Client: A glycine, with no side chain to shield its backbone, sits in a strand at this antibody's site on large ribosomal subunit protein bL21 from Syntrophotalea carbinolica.

The target is: MYAVIKTGGKQYKVSEGDLVKIEKIEGAVGDTIELDEVLMVGGEEVKIGTPLLPGAKVTARIVQQGKDKKVLVFHSKRRKGYRKTYGHRQPITRLQITGIEA

The starting antibody Fv is: VH: QVQLVQSGAEVKKPGASVKVSCKASGYTDTLYYMHWVRQAPGQGLEWMGRIFFISGATKYAPRLQDRVTMTRDTSTSTVYMELSSLRSEDTAVYYCARELFDPRQETVSIAYWGQGTTVTVSS VL: DVVMTQSPLSLPVTLGQPASISCKSSQSDDDDDFSFGLNWFQQRPGQSPRRLIYKASIRVSGVPDRFSGSGSGTDFTLKISRVEAEDVGVYYCMQSEKMPPTFGQGTRLEIK

Predicted complex (target, then binder):
Amino acid sequence: MYAVIKTGGKQYKVSEGDLVKIEKIEGAVGDTIELDEVLMVGGEEVKIGTPLLPGAKVTARIVQQGKDKKVLVFHSKRRKGYRKTYGHRQPITRLQITGIEA
Amino acid sequence: QVQLVQSGAEVKKPGASVKVSCKASGYTDTLYYMHWVRQAPGQGLEWMGRIFFISGATKYAPRLQDRVTMTRDTSTSTVYMELSSLRSEDTAVYYCARELFDPRQETVSIAYWGQGTTVTVSS
Amino acid sequence: DVVMTQSPLSLPVTLGQPASISCKSSQSDDDDDFSFGLNWFQQRPGQSPRRLIYKASIRVSGVPDRFSGSGSGTDFTLKISRVEAEDVGVYYCMQSEKMPPTFGQGTRLEIK
């Protein structure tokens, strides 16, 4: 069974046990949270929201609050056979999915 | 520190079943997966399945799904793996392996392994 | 399931020399990065596996500093700077980013 959730304007396909990186949300590392913007639940039976499934929830634990890997920025010196990468990290929350309730 | 203590070695005939236990101590978090991994003599690690301790939800390796059952007893912090219709190729050491959530390091990973349970299947 | 491929599968090393083990994941999407859930285990003869490295590069407390992990995305490396006799065994990488967790085939380290 999997769910598609919406948070921070993005959609994520999640299954129980997955570690999922999302746009940063409120909470402390170790908190259990509920994500109730569920667009669908799939698996043996498929349930599709219009646009959201009423009563559907995804439970997760916050395992990381921080920044993601660096965003690569290519430099104009590339025309001289040289590449230089500059880092810019995006704010993220990493979740462990602990349950899907449809 | 978490310790995982497994049940003792077993000798079985083909067609029998075996049930291996794994008791966790020293840690109270229930939001974790217990995995079962086996290792045939001289071979690598083969993932068998996992159980989410708090809910009892399971997922099994497709090769084994018809023969394996995993259960847990929340009152004793014990998980069980039962393998039925045993064959000689099921001879292996069977490990339970537990994830650790470490909020300081911001990580969730398999960190603790039981001592292993030798199951020998022979005529 | 994500397949983890190790090389070499057999690694004979002279005492005091370095050793290097590669681990690569089967997923190749541009955004895939397995480093968060990338672990290395050591299994000495007759023993259970033990965790050496987590998050691709963080050494578990009590693991000697001659062990180091590196890599990101889908390509990872375990290095032993100077192999000692006690390092004999089989080394496994494992990803735990996507369920189910999956192991590499193992690399058997032996002393020449």
């Amino acid at each position: 069974m999997y769910a598609v959730i919406k948070t921070g304007g993005k959609q994520y396909k999640v299954s129980e046990g997955d570690l999922v990186k999302i746009e940063k949300i409120e909470g402390a590392v170790g908190d259990t949270i509920e994500l109730d913007e569920v667009l669908m639940v799939g698996g043996e039976e498929v349930k599709i929201g219009t646009p959201l499934l009423p009563g559907a929830k995804v439970t997760a634990r916050i395992v990381q609050q921080g920044k993601d890997k660096k965003v690569l920025v290519f430099h104009s010196k590339r025309r001289k056979g040289y590449r230089k990468t500059y880092g810019h990290r995006q704010p993220i929350t990493r979740l462990q999915i602990t349950g899907i309730e449809a | 520190q978490v310790q995982l203590v497994q049940s003792g070695a077993e000798v079985k005939k083909p067609g029998a079943s075996v049930k291996v236990s794994c008791k966790a101590s020293g840690y109270t978090d229930t939001l974790y997966y217990m995995h079962w991994v086996r290792q045939a003599p001289g071979q690598g690690l083969e993932w068998m399945g996992r159980i989410f301790f708090i809910s009892g939800a399971t997922k099994y390796a497709p090769r084994l799904q018809d023969r394996v059952t995993m259960t847990r007893d929340t009152s004793t912090s014990t998980v069980y793996m039962e393998l039925s219709s045993l064959r000689s190729e099921d001879t292996a050491v069977y490990y339970c392996a537990r994830e650790l959530f470490d909020p300081r390091q911001e990580t969730v990973s398999i960190a603790y392994w039981g001592q292993g349970t030798t199951v020998t299947v022979s005529s | 399931d994500v397949v983890m491929t190790q090389s070499p599968l057999s690694l004979p090393v002279t005492l005091g020399q370095p050793a290097s083990i590669s681990c690569k994941s089967s997923q190749s999407d541009d955004d895939d990065d397995f480093s968060f859930g990338l672990n290395w285990f050591q299994q000495r003869p007759g023993q259970s596996p033990r965790r050496l490295i987590y998050k691709a590069s963080i050494r578990v407390s009590g693991v000697p500093d001659r062990f180091s992990g590196s890599g990101s995305g889908t390509d990872f490396t375990l290095k032993i700077s100077r192999v000692e006799a006690e390092d004999v065994g089989v080394y496994y990488c494992m990803q735990s980013e996507k369920m189910p967790p999956t192991f590499g085939q193992g690399t058997r380290l032996e002393i020449k």

How should I read the comparisons?

Consultant: The structures are models, and every effect on binding is a prediction drawn from them. Numbering runs sequentially along each chain, and each candidate is compared with the best design so far, the incumbent.

Client: What comes of heavy-chain Tyr33Phe with light-chain Met99Thr?

Consultant: Predicted affinity rises sharply, and this candidate becomes the incumbent. In CDR-H1, phenylalanine gives up tyrosine's hydrogen bond to the backbone of target Gly17 and rests against target Glu16, Gly17 and Gln96. In CDR-L3, methionine's contact with target Gly17 gives way to a threonine hydrogen bond with target Asp18, which also gains a salt bridge from heavy-chain Arg50. Better polar pairing may explain the gain, but this comparison cannot divide the credit.

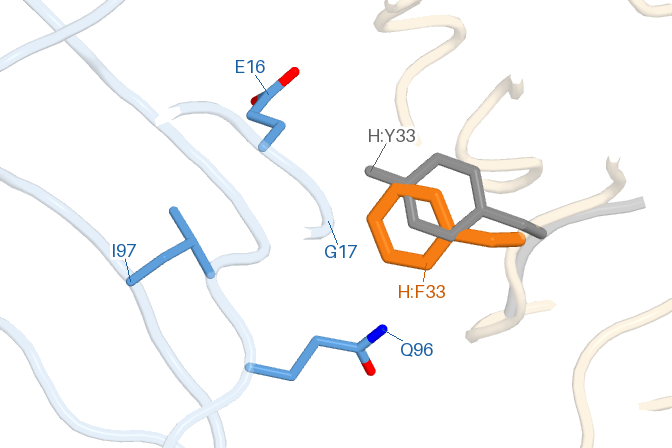
Heavy-chain Tyr33Phe is shown with the old side chain gray, the new one orange, and target Glu16, Gly17, Gln96 and Ile97 blue. Throughout, dashed lines are the polar contacts of just the one model drawn; the text follows the consensus of the predictions, so the two can differ.

Client: And heavy-chain Lys59His with light-chain Asp31Gln?

Consultant: Computed binding goes down. The CDR-H2 lysine grazes target Ser15, while histidine finds no lasting partner. In CDR-L1, both aspartate and glutamine only brush target lysines. Heavy-chain Phe33 also loses contact with target Glu16, but these small shifts give no clear cause.

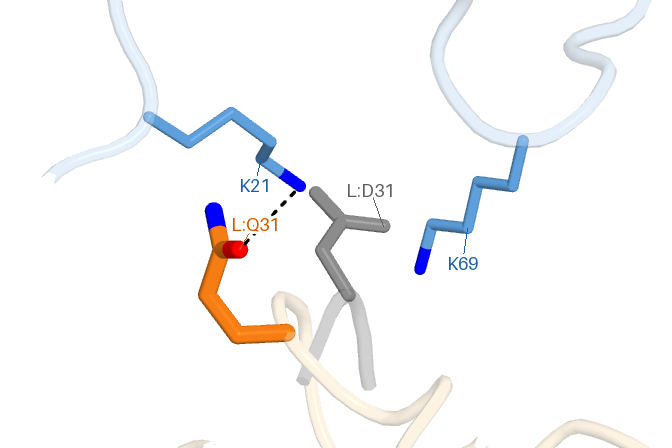
Light-chain Asp31Gln appears with target Lys21 and Lys69.

Client: What about heavy-chain Lys59Ile and Thr107Pro?

Consultant: The predicted effect is strongly negative. The original residues only skim target Ser15 and Val63, respectively, and the mutant cannot be placed reliably, so its contacts are unknown. Proline might distort CDR-H3, though either mutation could be responsible.

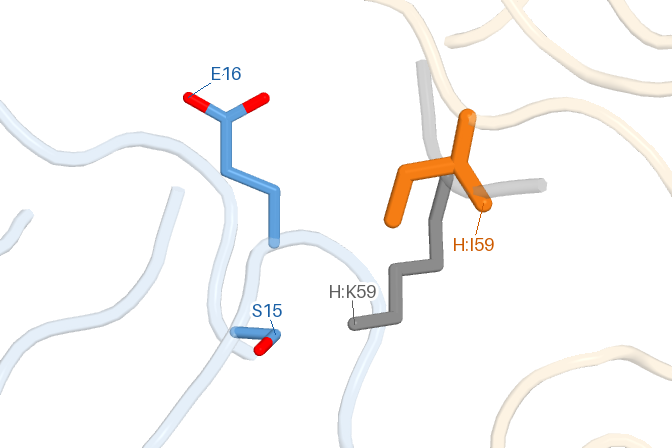
Heavy-chain Lys59Ile is drawn with target Ser15 and Glu16.

Client: How does light-chain Thr99Met fare alone?

Consultant: Restoring methionine is predicted to weaken binding, so threonine stays. The hydrogen bond to target Asp18 disappears, and methionine makes no stable contact in exchange. Hydrogen bonds to target Gln65 and Lys69 are lost elsewhere. A small polar side chain seems to suit the spot beside this aspartate better than a long, greasy one.

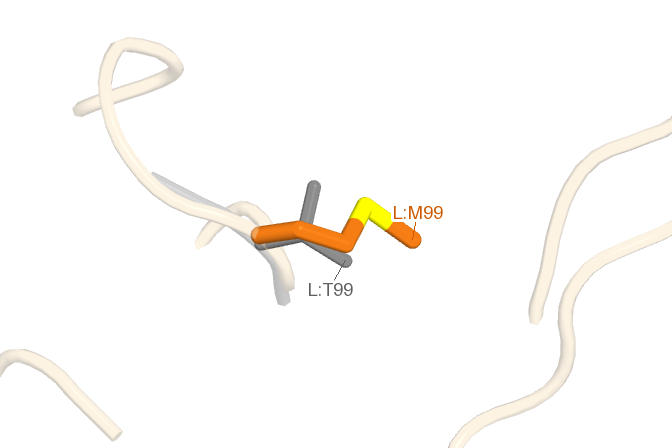
Light-chain Thr99Met is shown with the old binder laid onto the new pose and no target residue close enough to draw.

Client: What happens with heavy-chain Glu99Arg and light-chain Asp33Phe?

Consultant: Predicted affinity falls steeply. In the incumbent, the CDR-H3 glutamate hydrogen-bonds to target Gln96 and the CDR-L1 aspartate lies against target Lys69. Bulkier residues without the negative charge could upset either pairing, but there is no trustworthy model of this complex to say which.

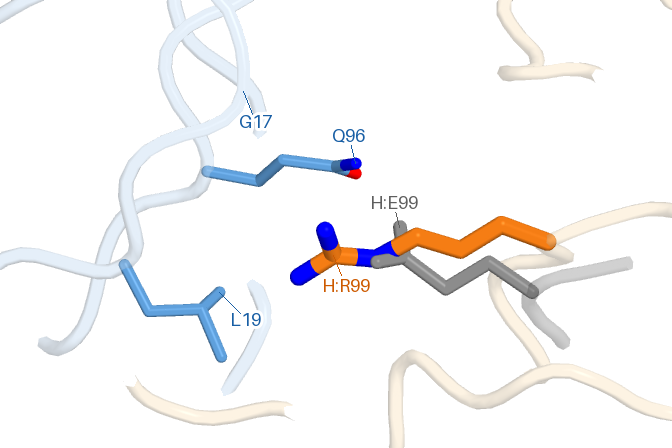
Heavy-chain Glu99Arg appears with target Gly17, Leu19 and Gln96.

Client: And light-chain Thr99Asn?

Consultant: It is computed to be unfavorable. Asparagine only grazes target Asp18, where threonine makes a hydrogen bond, and a new salt bridge from heavy-chain Lys59 to that aspartate does not compensate. Polarity alone appears insufficient, and threonine's compact, branched shape may matter too.

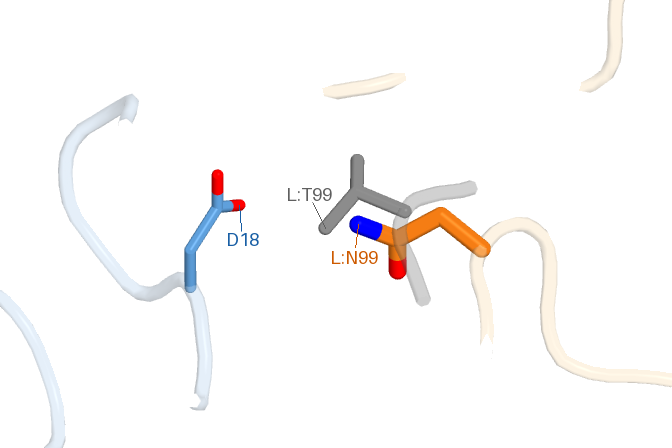
Light-chain Thr99Asn is shown beside target Asp18.

Client: What about heavy-chain Phe101Leu with light-chain Asp32Glu?

Consultant: Computed binding goes down a long way. The CDR-H3 phenylalanine spans target Val29, Gly30, Arg61 and Val63, whereas leucine reaches only Arg61 and Val63. The CDR-L1 position loses a backbone hydrogen bond with target Lys69, and heavy-chain Arg50 loses its salt bridge to target Asp18. A broad ring plausibly covers its patch better, though the mutations are not separated.

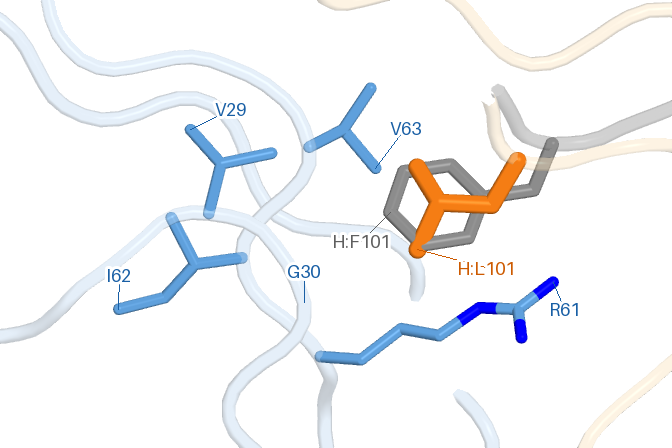
Heavy-chain Phe101Leu is drawn with target Val29, Gly30, Arg61, Ile62 and Val63.

Client: How does heavy-chain Phe33Asn fare?

Consultant: It is predicted to strengthen binding, and this candidate becomes the incumbent. Asparagine trades the ring's packing for a hydrogen bond to the backbone of target Gly17. Heavy-chain Leu31 now settles against target Arg61 and Thr98, and heavy-chain Phe52 against target Glu16. The starting tyrosine bonds to the same glycine, so asparagine's merit may be doing so while leaving its neighbors room. Light-chain Thr99 loses its hydrogen bond to target Asp18, which suggests that bond is dispensable here.

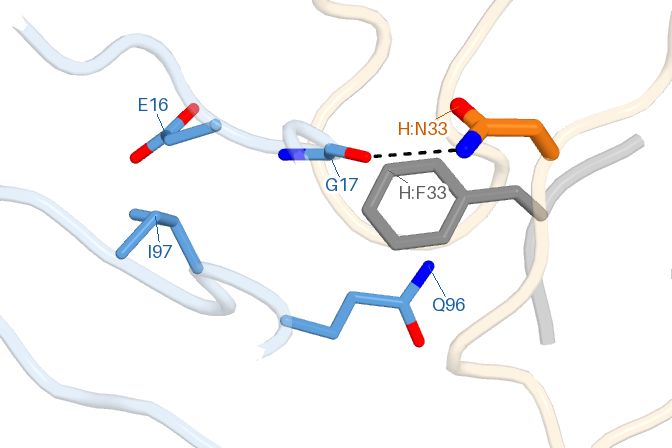
Heavy-chain Phe33Asn appears with target Glu16, Gly17, Gln96 and Ile97.

Client: And heavy-chain Thr107Ala with light-chain Phe36Tyr?

Consultant: Predicted affinity holds about level, so the incumbent stays. Alanine, like threonine, only skims target Val63. The CDR-L1 tyrosine keeps phenylalanine's contacts with target Gln64 and Arg94 but drops those with Leu19 and Val63, at no evident net cost.

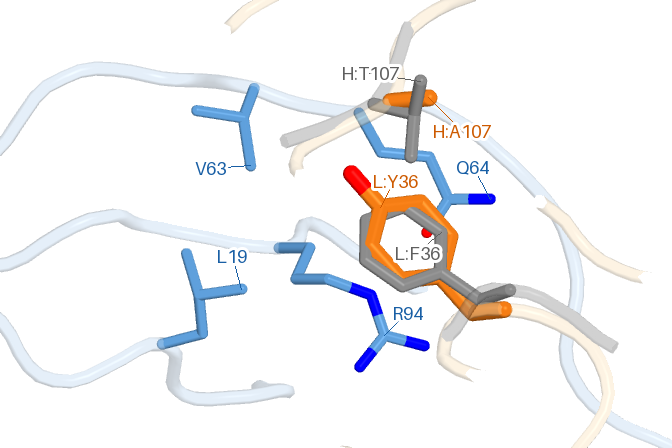
Light-chain Phe36Tyr and heavy-chain Thr107Ala are shown with target Leu19, Val63, Gln64 and Arg94.

Client: What comes of heavy-chain Glu106Gly and Val108Ile?

Consultant: The predicted effect is roughly neutral. In CDR-H3, glycine gives up glutamate's packing against target Val29 and Gln64 and its hydrogen bond to the Gln65 backbone. Isoleucine keeps valine's contact with target Val63. A new backbone hydrogen bond between heavy-chain Leu31 and target Gln96 may offset the losses.

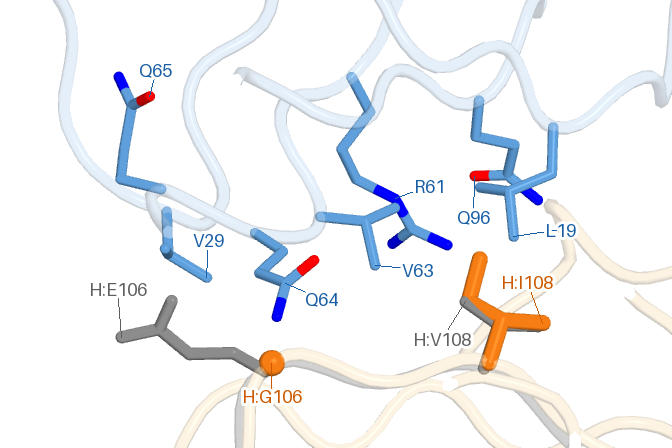
Heavy-chain Val108Ile and Glu106Gly appear with target residues including Val29, Val63, Gln64 and Gln65.

Client: What about heavy-chain Ala57His?

Consultant: Computed binding hardly moves. Either side chain rests against target Glu16 from CDR-H2, and the larger one finds no further partner.

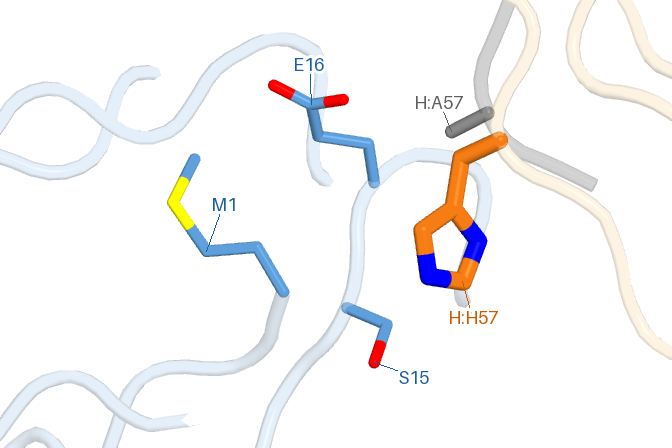
Heavy-chain Ala57His is drawn with target Met1, Ser15 and Glu16.

Client: And light-chain Lys55Thr?

Consultant: It is computed to be about neutral. The CDR-L2 lysine only brushes target Gln64, so little seems to be lost when threonine falls short of it.

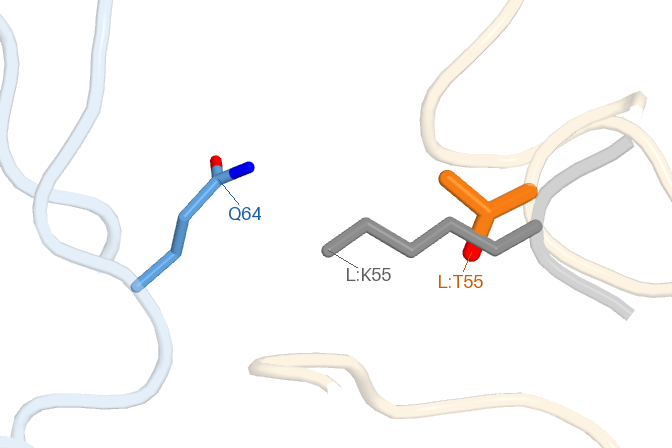
Light-chain Lys55Thr is shown with target Gln64.

Client: How do heavy-chain Val108Ile and Ser109Ala fare together?

Consultant: Predicted affinity is essentially unchanged. Isoleucine reaches target Leu19 as well as Val63, while neither serine nor alanine engages the target. The added hydrophobic contact brings no apparent benefit.

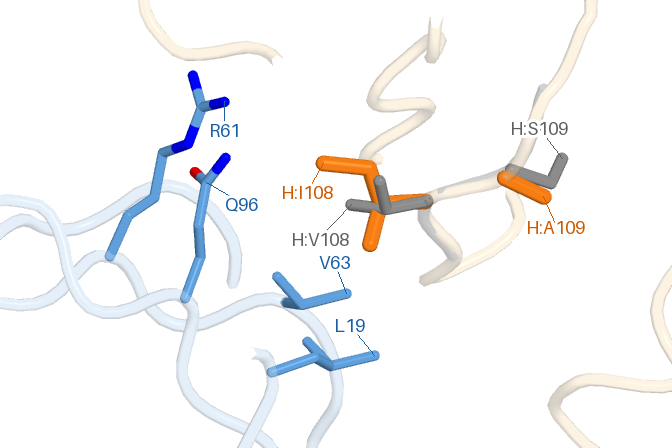
Heavy-chain Val108Ile and Ser109Ala appear with target Leu19, Arg61, Val63 and Gln96.

Client: What happens with heavy-chain Asp29Gly?

Consultant: Computed binding stays about the same. Glycine removes a CDR-H1 salt bridge to target Arg61 and offers nothing in its place. That bridge may be worth little because water competes for both charges.

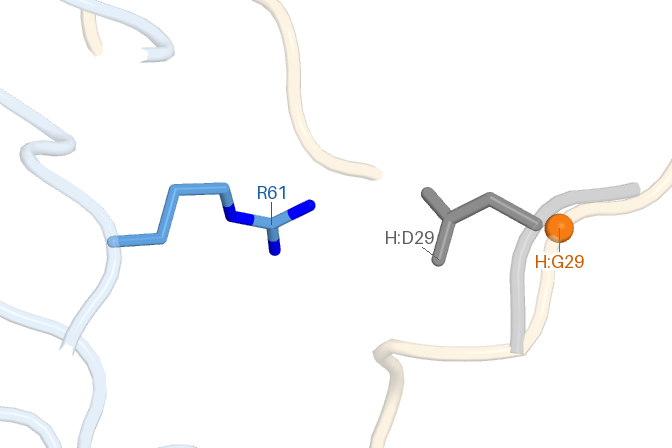
Heavy-chain Asp29Gly is drawn with target Arg61.

Client: And heavy-chain Leu31Glu with light-chain Asp31Gln?

Consultant: The pair is predicted to leave binding much as it is. Glutamate keeps leucine's backbone hydrogen bond with target Arg61 and its contact with target Thr98, but swaps packing against the arginine for a salt bridge. Glutamine skims target Lys69 through Leu72, where aspartate brushes only Lys69. Again, charge pairing with this arginine seems to add little.

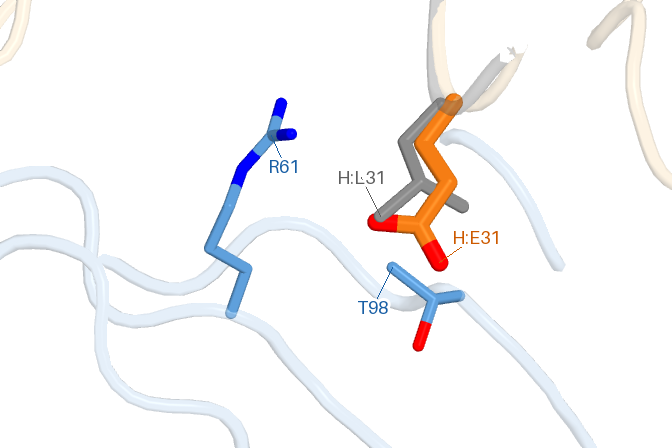
Heavy-chain Leu31Glu is shown with target Arg61 and Thr98.

Client: What does light-chain Asp32Glu do alone?

Consultant: Its predicted effect is negligible. Aspartate only grazes target Lys69 in this incumbent, and glutamate makes no lasting contact. That points toward heavy-chain Phe101Leu as the cause of the earlier large drop, although the aspartate had a backbone hydrogen bond to lose in that design.

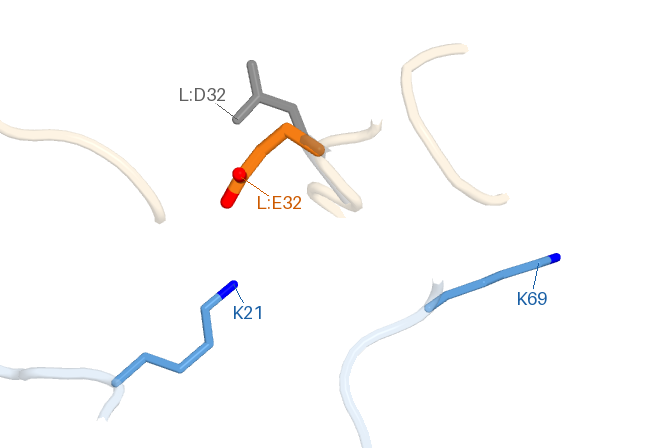
Light-chain Asp32Glu appears with target Lys21 and Lys69.

Client: What about heavy-chain Ile54Asn and Val108Ile?

Consultant: Predicted affinity neither rises nor falls appreciably. In CDR-H2, asparagine just reaches target Thr98, where the original residue has no stable contact. The CDR-H3 isoleucine touches target Gln96 as well as Val63, and heavy-chain Leu31 gains a backbone hydrogen bond with that glutamine. These additions seem to count for little.

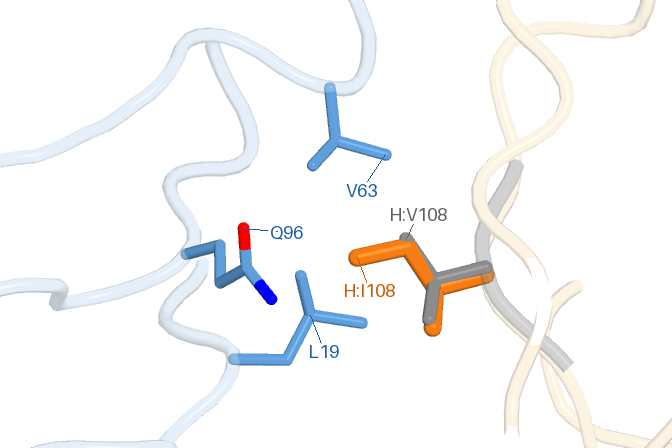
Heavy-chain Val108Ile is drawn with target Leu19, Val63 and Gln96.

Client: Which design ranks highest overall?

Consultant: The incumbent, carrying heavy-chain Tyr33Asn and light-chain Met99Thr relative to the start. Its predicted affinity is far higher than the starting design's, and its interface is modeled with confidence.

Its sequence is: VH: QVQLVQSGAEVKKPGASVKVSCKASGYTDTLYNMHWVRQAPGQGLEWMGRIFFISGATKYAPRLQDRVTMTRDTSTSTVYMELSSLRSEDTAVYYCARELFDPRQETVSIAYWGQGTTVTVSS VL: DVVMTQSPLSLPVTLGQPASISCKSSQSDDDDDFSFGLNWFQQRPGQSPRRLIYKASIRVSGVPDRFSGSGSGTDFTLKISRVEAEDVGVYYCMQSEKTPPTFGQGTRLEIK

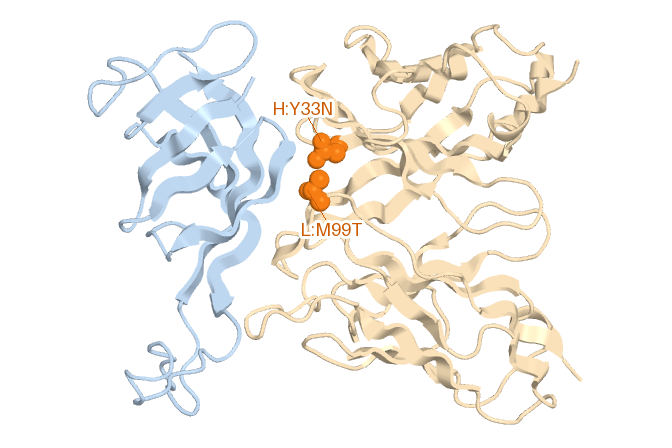
The whole final complex shows the target in pale blue, the binder in pale orange, and the side chains that differ from the start as orange spheres.

Client: So what does this target want from a binder?

Consultant: The predictions favor compact polar residues around target Gly17 and Asp18. Asparagine outranks phenylalanine at heavy-chain 33, and threonine outranks methionine and asparagine at light-chain 99. In the best model, heavy-chain Arg50 and Lys59 supply positive charge to target Asp18.

Around target Val63, they favor hydrophobic cover: probably a broad aromatic ring at heavy-chain 101, with valine or isoleucine at heavy-chain 108 and phenylalanine or tyrosine nearby at light-chain 36.

On the weaker evidence of paired mutations, they favor keeping heavy-chain Lys59, heavy-chain Glu99 and light-chain Asp33, and avoiding proline at heavy-chain 107 or a smaller side chain at heavy-chain 101. Salt bridges to target Arg61 and glancing contacts at the rim make little predicted difference, so the priority is a close polar fit beside the target's glycine and broad packing over its valine patch.